User: How can a nanobody grip a site that mixes charged side chains with glycine backbone and aromatic rings? The target is the eukaryotic small ribosomal subunit protein uS8c.

Target sequence: MVRVSVLNDALKSMYNAEKRGKRQVMIRPSSKVIIKFLIVMQRHGYIGEFEYVDDHRAGKIVVELNGRLNKCGVISPRFDVGVKEIEGWTARLLPSRQFGYIVLTTSAGIMDHEEARRKNVGGKVLGFFY

Starting nanobody: QVQLVESGGALVQPGGSLRLSCAASGFTSSIDRMRWYRQAPGKEREWVAAIDLRRGATTYEDSVKGRFTISRDDARNTVYLQMNSLKPEDTAVYYCAAVTPKPRRGSSVKSYQRHWGQGTQVTVSS

Backbone model:
């Protein structure tokens, strides 16, 4: 996905809602990639609970916002990144080495850069959050 | 429970400086981060600056980078917003917010909640 996508729209909605101090945001449509990205964010406590809502279309997700998310976004195109290149990407995208996360799509699934390093897998850059 | 009181809002001329304070009280040792927001008349509230209290990392909205500095005084449980080179578009009510863990039984999912102060008025006008 090189262009504006449903993931990009979802992350923009979350960022805009968090910037305004909203308690929640609705994401429409849902997708497997969006849900997996949200799981990574939730594991690190950057968002609260989220709930899938079957609207007999592509679905909706309601996400609880908690004031921990400073920024998130998609990286386009999805550049190939090897394990040795991860640190360079963190320096480019994140405010500091230990603050925030890069999200990758790998053969072992969608995960943050710390998990990818631990599993010694590379993949493609999806986006970031901090 | 955490309570927040902002202070230091005033009328200043363009190009001037002002320091806002956000004093925290209550169960303050659990505060994960502090943030400043502002709301101009007739506009949505917007984020301005944040500080991660564990790591000391700071982040800023693009329009205030280089002009505003967020800092902390742990002994006083207070966070400051130093505002330099003020412009009329900085006119707003400024709010601080604190983010704390939610009490949760047995969950591996981290959960957090946000607490708001009541705000302090900043006016930049000649």
């Amino acid at each position: 996905m090189v262009r504006v996508s449903v993931l990009n729209d979802a992350l923009k909605s979350m960022y805009n809602a968090e910037k305004r101090g909203k308690r929640q945001v609705m994401i429409r449509p849902s997708s497997k990639v969006i849900i997996k990205f949200l799981i990574v964010m939730q594991r690190h406590g950057y968002i609260g609970e989220f709930e899938y809502v079957d609207d007999h279309r592509a679905g909706k997700i309601v996400v609880e916002l908690n004031g921990r998310l400073n920024k998130c976004g998609v990286i386009s195109p999805r550049f190939d990144v090897g394990v040795k290149e991860i640190e360079g990407w963190t320096a480019r995208l994140l405010p500091s080495r230990q603050f925030g996360y890069i999200v990758l799509t790998t053969s072992a699934g969608i995960m943050d850069h710390e998990e990818a390093r631990r599993k010694n897998v590379g993949g493609k850059v999806l986006g970031f959050f901090y | 429970q955490v309570q927040l009181v902002e202070s230091g809002g005033a009328l200043v001329q363009p190009g001037g400086s002002l320091r806002l304070s956000c004093a925290a009280s209550g169960f303050t040792s659990s505060i994960d981060r502090m943030r400043w927001y502002r709301q101009a008349p007739g506009k949505e509230r917007e984020w301005v600056a944040a500080i991660d209290l564990r790591r000391g990392a700071t982040t800023y909205e693009d329009s205030v980078k280089g002009r505003f500095t967020i800092s902390r005084d742990d002994a006083r449980n207070t966070v400051y917003l130093q505002m330099n080179s003020l412009k009329p578009e900085d006119t707003a009510v400024y709010y601080c917010a604190a983010v704390t863990p939610k009490p949760r039984r047995g969950s591996s999912v981290k959960s957090y909640q946000r607490h708001w102060g009541q705000g302090t008025q900043v006016t930049v006008s000649s």

Expert: It has to replace the hydrogen bonds that polar groups make with water while fitting against the nonpolar surfaces. All structures and outcomes here are computed predictions, not measurements. Numbering is sequential along each chain, with no antibody scheme, and every mutation is in the binder.

User: Would you keep or drop Arg35 to Trp, in CDR1?

Expert: Drop it; predicted binding suffers badly. Arg35 forms a salt bridge with target Glu18 and hydrogen bonds to target Asn70 and the backbone of Gly67 and Leu69. The mutant has no reliable pose, probably because a bulky, neutral indole cannot reproduce that network.

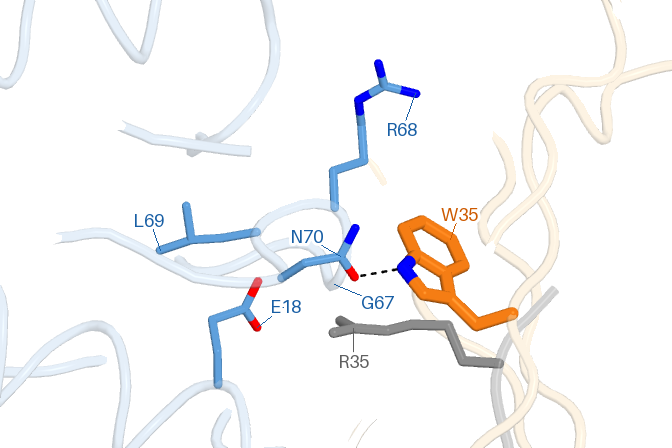
Arg35 to Trp beside target Glu18, Gly67, Leu69 and Asn70, with the old side chain gray, the new one orange and target residues blue. Only one of the repeated predictions is pictured each time, with dashes for its possible hydrogen bonds; the description keeps to bonds found in a majority of the models.

User: Tag Thr59 to Ile, in CDR2, as better, worse or a tie.

Expert: Better, as predicted here, so it becomes the current lead. Threonine rests against target Tyr130, whereas isoleucine also reaches Asn70, Pro95 and Phe99. A larger hydrocarbon seems to suit this mostly nonpolar patch.

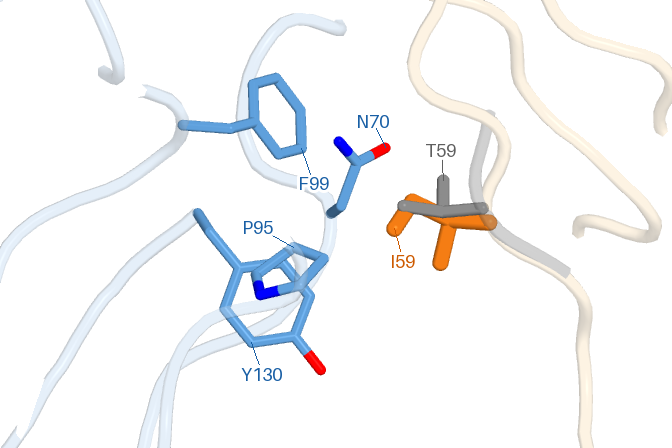
Thr59 to Ile beside target Asn70, Pro95, Phe99 and Tyr130.

User: How does combining Arg33 to Val and Arg35 to Tyr in CDR1 with Ala50 to His in CDR2 compare with the current lead in affinity?

Expert: It is predicted to fall far short, with no dependable placement. Arg33's hydrogen bond to the backbone of target Arg68 goes along with the Arg35 network, while Ala50 only grazes target Asn70 to begin with. Losing Arg35 is a plausible cause, though the mutations are not separated.

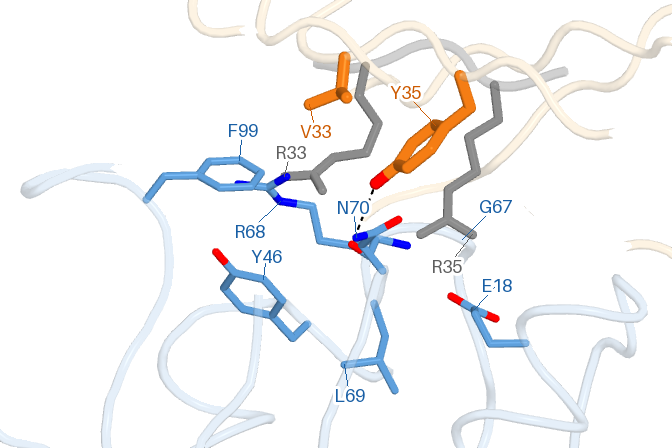
Arg35 to Tyr and Arg33 to Val near target Glu18, Gly67, Arg68 and Asn70.

User: How should Asp32 to Asn, in CDR1, rank against the current lead?

Expert: Far below it in predicted binding. Asp32 forms a salt bridge with target Arg68. Asparagine is similar in shape but neutral, and yields no convincing complex, suggesting that the charge helps in this design.

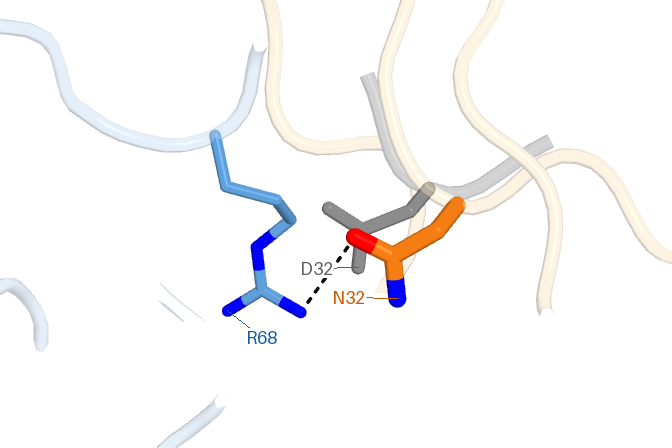
Asp32 to Asn beside target Arg68.

User: Would you keep Asp32 to Asn together with Arg55 to Asn in CDR2 and Tyr112 to Arg in CDR3?

Expert: Drop it; modelled binding suffers greatly, and the pose is uncertain. In the current lead, Arg55 hydrogen bonds to the backbone of target Gln98, and Tyr112 lies against target Gly45, Asn66 and Arg68. Asp32 to Asn is already very costly alone, so the other mutations cannot be judged.

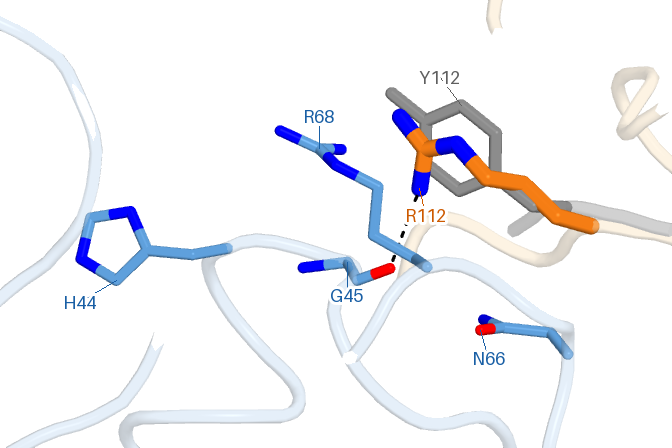
Tyr112 to Arg beside target Gly45, Asn66 and Arg68.

User: Is Val99 to Tyr, in CDR3, better, worse or a tie?

Expert: Worse, by prediction. Valine touches target Gly67 and Arg68, while tyrosine shifts to Asn66 and Gly67. Binder Arg33 loses its backbone hydrogen bond, and binder Tyr112 loses contact with target Gly45 and Arg68. The ring may crowd its neighbours, outweighing new salt bridges elsewhere.

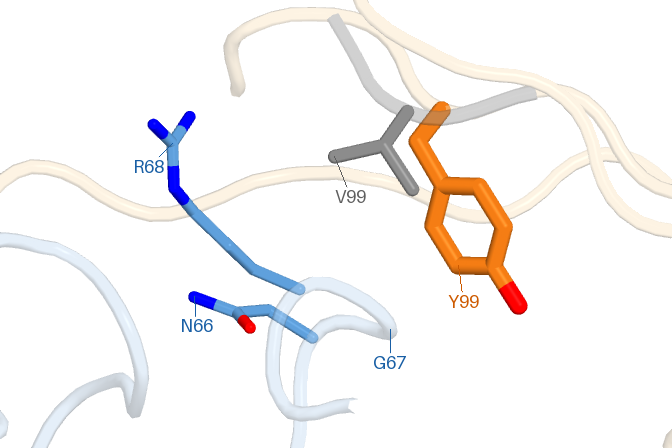
Val99 to Tyr beside target Asn66, Gly67 and Arg68.

User: How does Asp52 to Met in CDR2, with Arg114 to Tyr in CDR3, compare in affinity?

Expert: Its expected affinity falls far short of the current lead's, and no trustworthy pose emerges. Asp52 contacts target Phe99. Arg114 pairs with target Glu18, hydrogen bonds to the Lys22 backbone and lies along Gly21, Asn66 and Gly67. Removing that arginine looks costly, but either mutation could contribute.

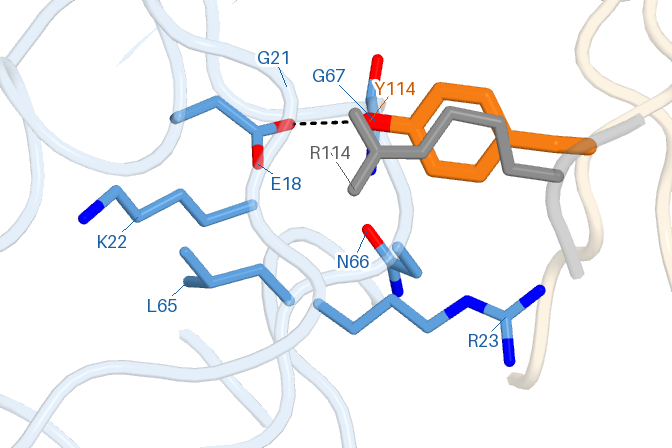
Arg114 to Tyr beside target Glu18, Gly21, Lys22, Asn66 and Gly67.

User: Where does Arg55 to Lys rank?

Expert: Level in predicted binding, so the current lead stays. Lysine preserves the charge and the hydrogen bond to the backbone of target Gln98, and the packing lost there and elsewhere seems to matter little.

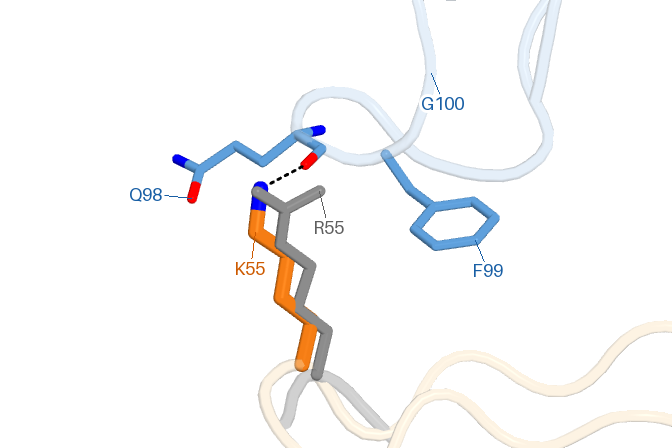
Arg55 to Lys beside target Gln98, Phe99 and Gly100.

User: Keep or drop Asp32 to Phe?

Expert: Drop it; computed binding suffers. The ring still lies against target Arg68 but cannot form the salt bridge. The penalty is smaller than with asparagine, perhaps because aromatic packing partly compensates.

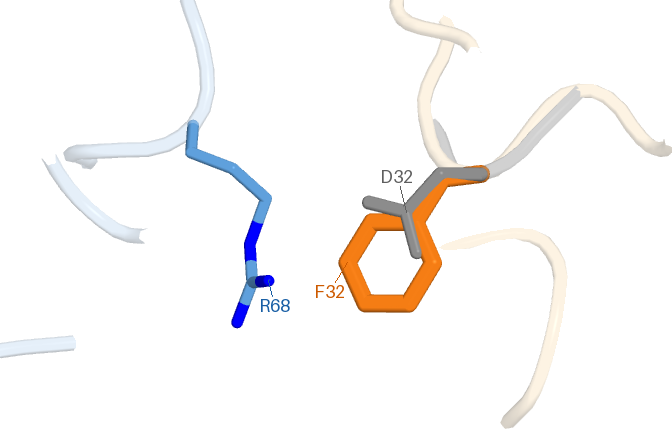
Asp32 to Phe beside target Arg68.

User: How would you tag Ala57 to Val in CDR2 with Lys110 to Pro in CDR3?

Expert: Better in the predictions, and both join the current lead. Valine keeps alanine's contact with target Phe99 and offers more nonpolar surface. Proline keeps lysine's contact with target Gly45 and adds Arg43, possibly also stiffening the loop. Neither can be credited alone.

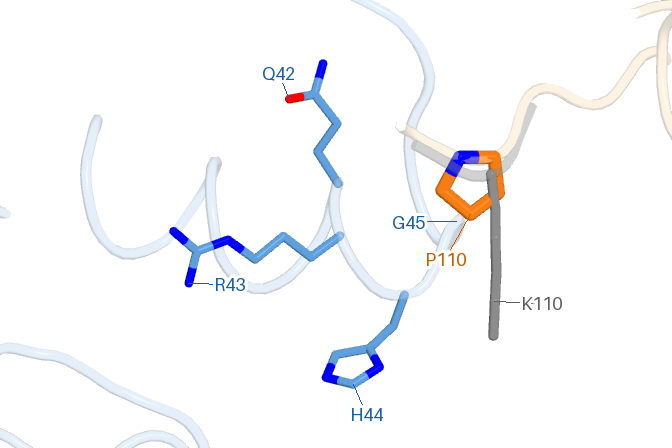
Lys110 to Pro beside target Gln42, Arg43, His44 and Gly45.

User: How does the CDR3 pair Lys102 to His and Tyr112 to Trp compare in affinity?

Expert: It is predicted to match the current lead closely and is not carried forward. Neither residue at 102 holds a lasting contact, and tryptophan covers target Gly45, Asn66 and Arg68 as tyrosine does. Either aromatic ring appears to serve.

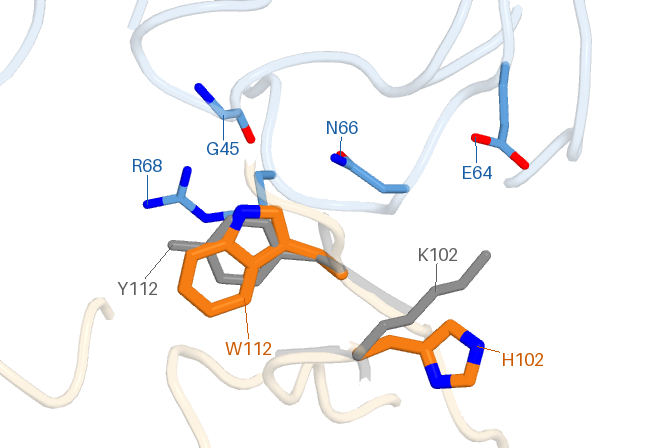
Tyr112 to Trp and Lys102 to His near target Gly45, Glu64, Asn66 and Arg68.

User: How should Arg33 to Leu with Ile59 to Leu rank?

Expert: Above the current lead in modelled binding, so it takes over. Leu59 contacts target Pro95 as well as Asn70, Phe99 and Tyr130, which Ile59 touches in the preceding design. Leu33 only brushes the target, giving up a backbone hydrogen bond but removing a positive charge beside target Arg68. Less repulsion or better packing could explain the gain, which comes despite the loss of binder Asp32's salt bridge.

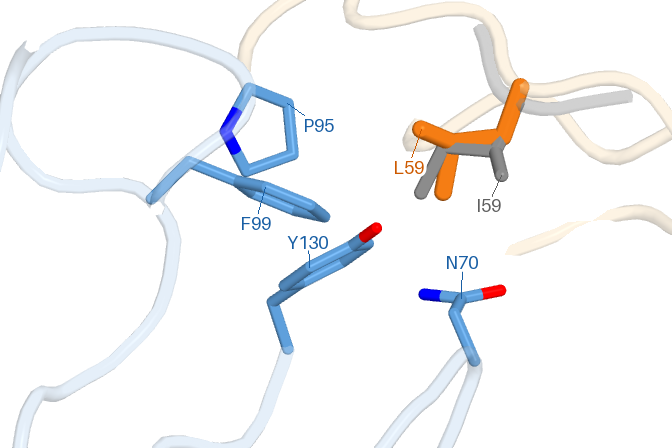
Ile59 to Leu beside target Asn70, Pro95, Phe99 and Tyr130.

User: Would you keep Leu33 to Phe with Val109 to Ile, the latter in CDR3?

Expert: Either way; predicted binding hardly shifts, and the current lead stays. Phe33 gains contact with target Arg68 as binder Val99 loses it, perhaps an even trade. Isoleucine meets target Gln42 and Arg43 just as valine does.

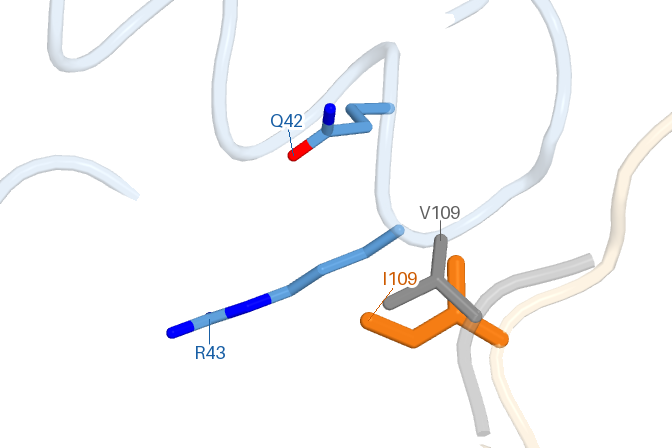
Val109 to Ile beside target Gln42 and Arg43.

User: Better, worse or a tie for Leu33 to Phe with Arg55 to Gly?

Expert: A predicted tie, leaving the current lead unchanged. Here Phe33 only skims target Arg68 and Phe99. Glycine gives up the contact with target Gln98, suggesting that the side chain at 55 is dispensable.

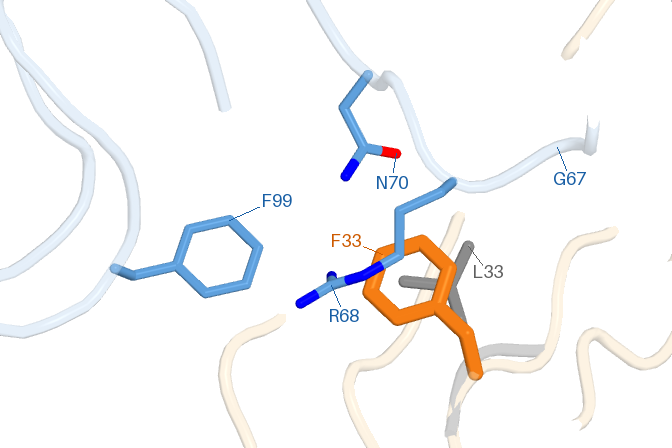
Leu33 to Phe near target Gly67, Arg68, Asn70 and Phe99.

User: How does affinity compare with Leu33 to Phe, Arg55 to Gly and, in CDR3, Gln113 to Glu?

Expert: This mutant is predicted to outperform the current lead, and all three mutations carry forward. Phe33 rests on target Arg68, and Gly55 makes no stable contact. Since those two mutations alone tie, Glu113 makes the difference in this background. Like glutamine, however, it scarcely reaches target Asn66, so its contacts do not explain the gain.

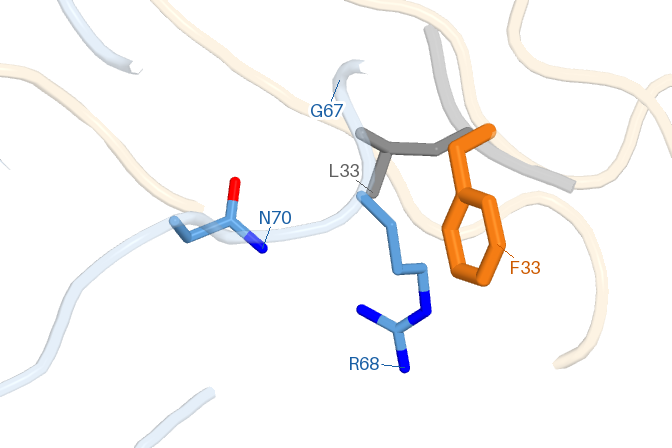
Leu33 to Phe near target Gly67, Arg68 and Asn70.

User: Where does Phe33 to Asp rank?

Expert: Below the current lead in computed binding. Despite its opposite charge, aspartate forms no salt bridge with target Arg68 and hardly touches it. The ring's packing is lost, and shielding an unpaired carboxylate from water may add a cost.

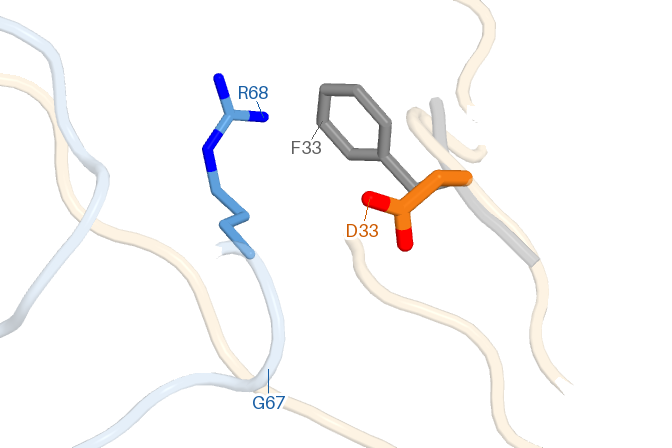
Phe33 to Asp beside target Gly67 and Arg68.

User: Would you keep Phe33 to Glu with Pro110 to Asn?

Expert: Drop it; predicted binding suffers severely. Glu33 forms a salt bridge with target Arg68, and Asn110 hydrogen bonds to the backbone of target Arg43. These replace packing against target Arg68 and His44, while binder Tyr37 loses target Gly21. The polar bonds may not repay the lost packing and loop rigidity, though each mutation's share is unknown.

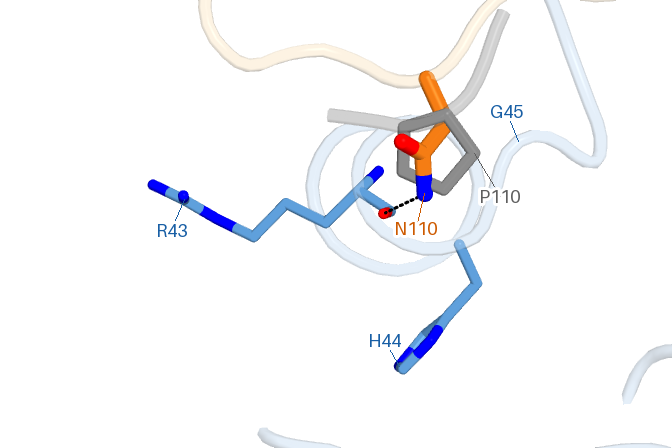
Pro110 to Asn beside target Arg43, His44 and Gly45.

User: Which design is best overall?

Expert: The one carrying Arg33 to Phe, Arg55 to Gly, Ala57 to Val, Thr59 to Leu, Lys110 to Pro and Gln113 to Glu. Its predicted binding is far better than the starting nanobody's, and its interface is modelled with confidence.

Final sequence: QVQLVESGGALVQPGGSLRLSCAASGFTSSIDFMRWYRQAPGKEREWVAAIDLRGGVTLYEDSVKGRFTISRDDARNTVYLQMNSLKPEDTAVYYCAAVTPKPRRGSSVPSYERHWGQGTQVTVSS

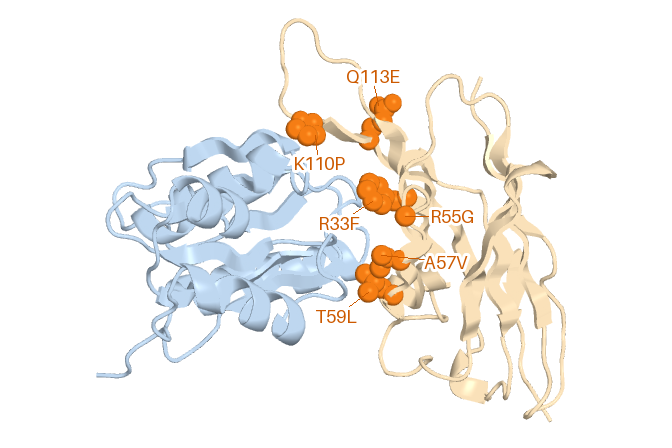
The final complex, with the target pale blue, the binder pale orange and side chains that differ from the start as orange spheres.

User: What does this target want from a binder?

Expert: The predictions favor arginine at binder positions 35 and 114. The first hydrogen bonds to target Asn70 and the backbone of Gly67 and Leu69, while the second pairs with target Glu18 and bonds to the backbone of Gly21 and Lys22. Binder framework residues Tyr37, Glu44, Trp47 and Trp116, left unvaried, cover target Lys19 through Lys22.

Around this polar core, the predictions favor nonpolar packing: leucine or isoleucine at binder 59 against target Phe99 and Tyr130, and an aromatic ring at binder 112. Val57, Pro110 and leucine or phenylalanine at 33 are supported in combinations, and Glu113 helps for an unclear reason.

They argue against replacing either core arginine, putting a large ring at binder 99, or placing an acid at 33 merely because target Arg68 is near. They also favor keeping binder Asp32, although its salt bridge is absent from the final interface.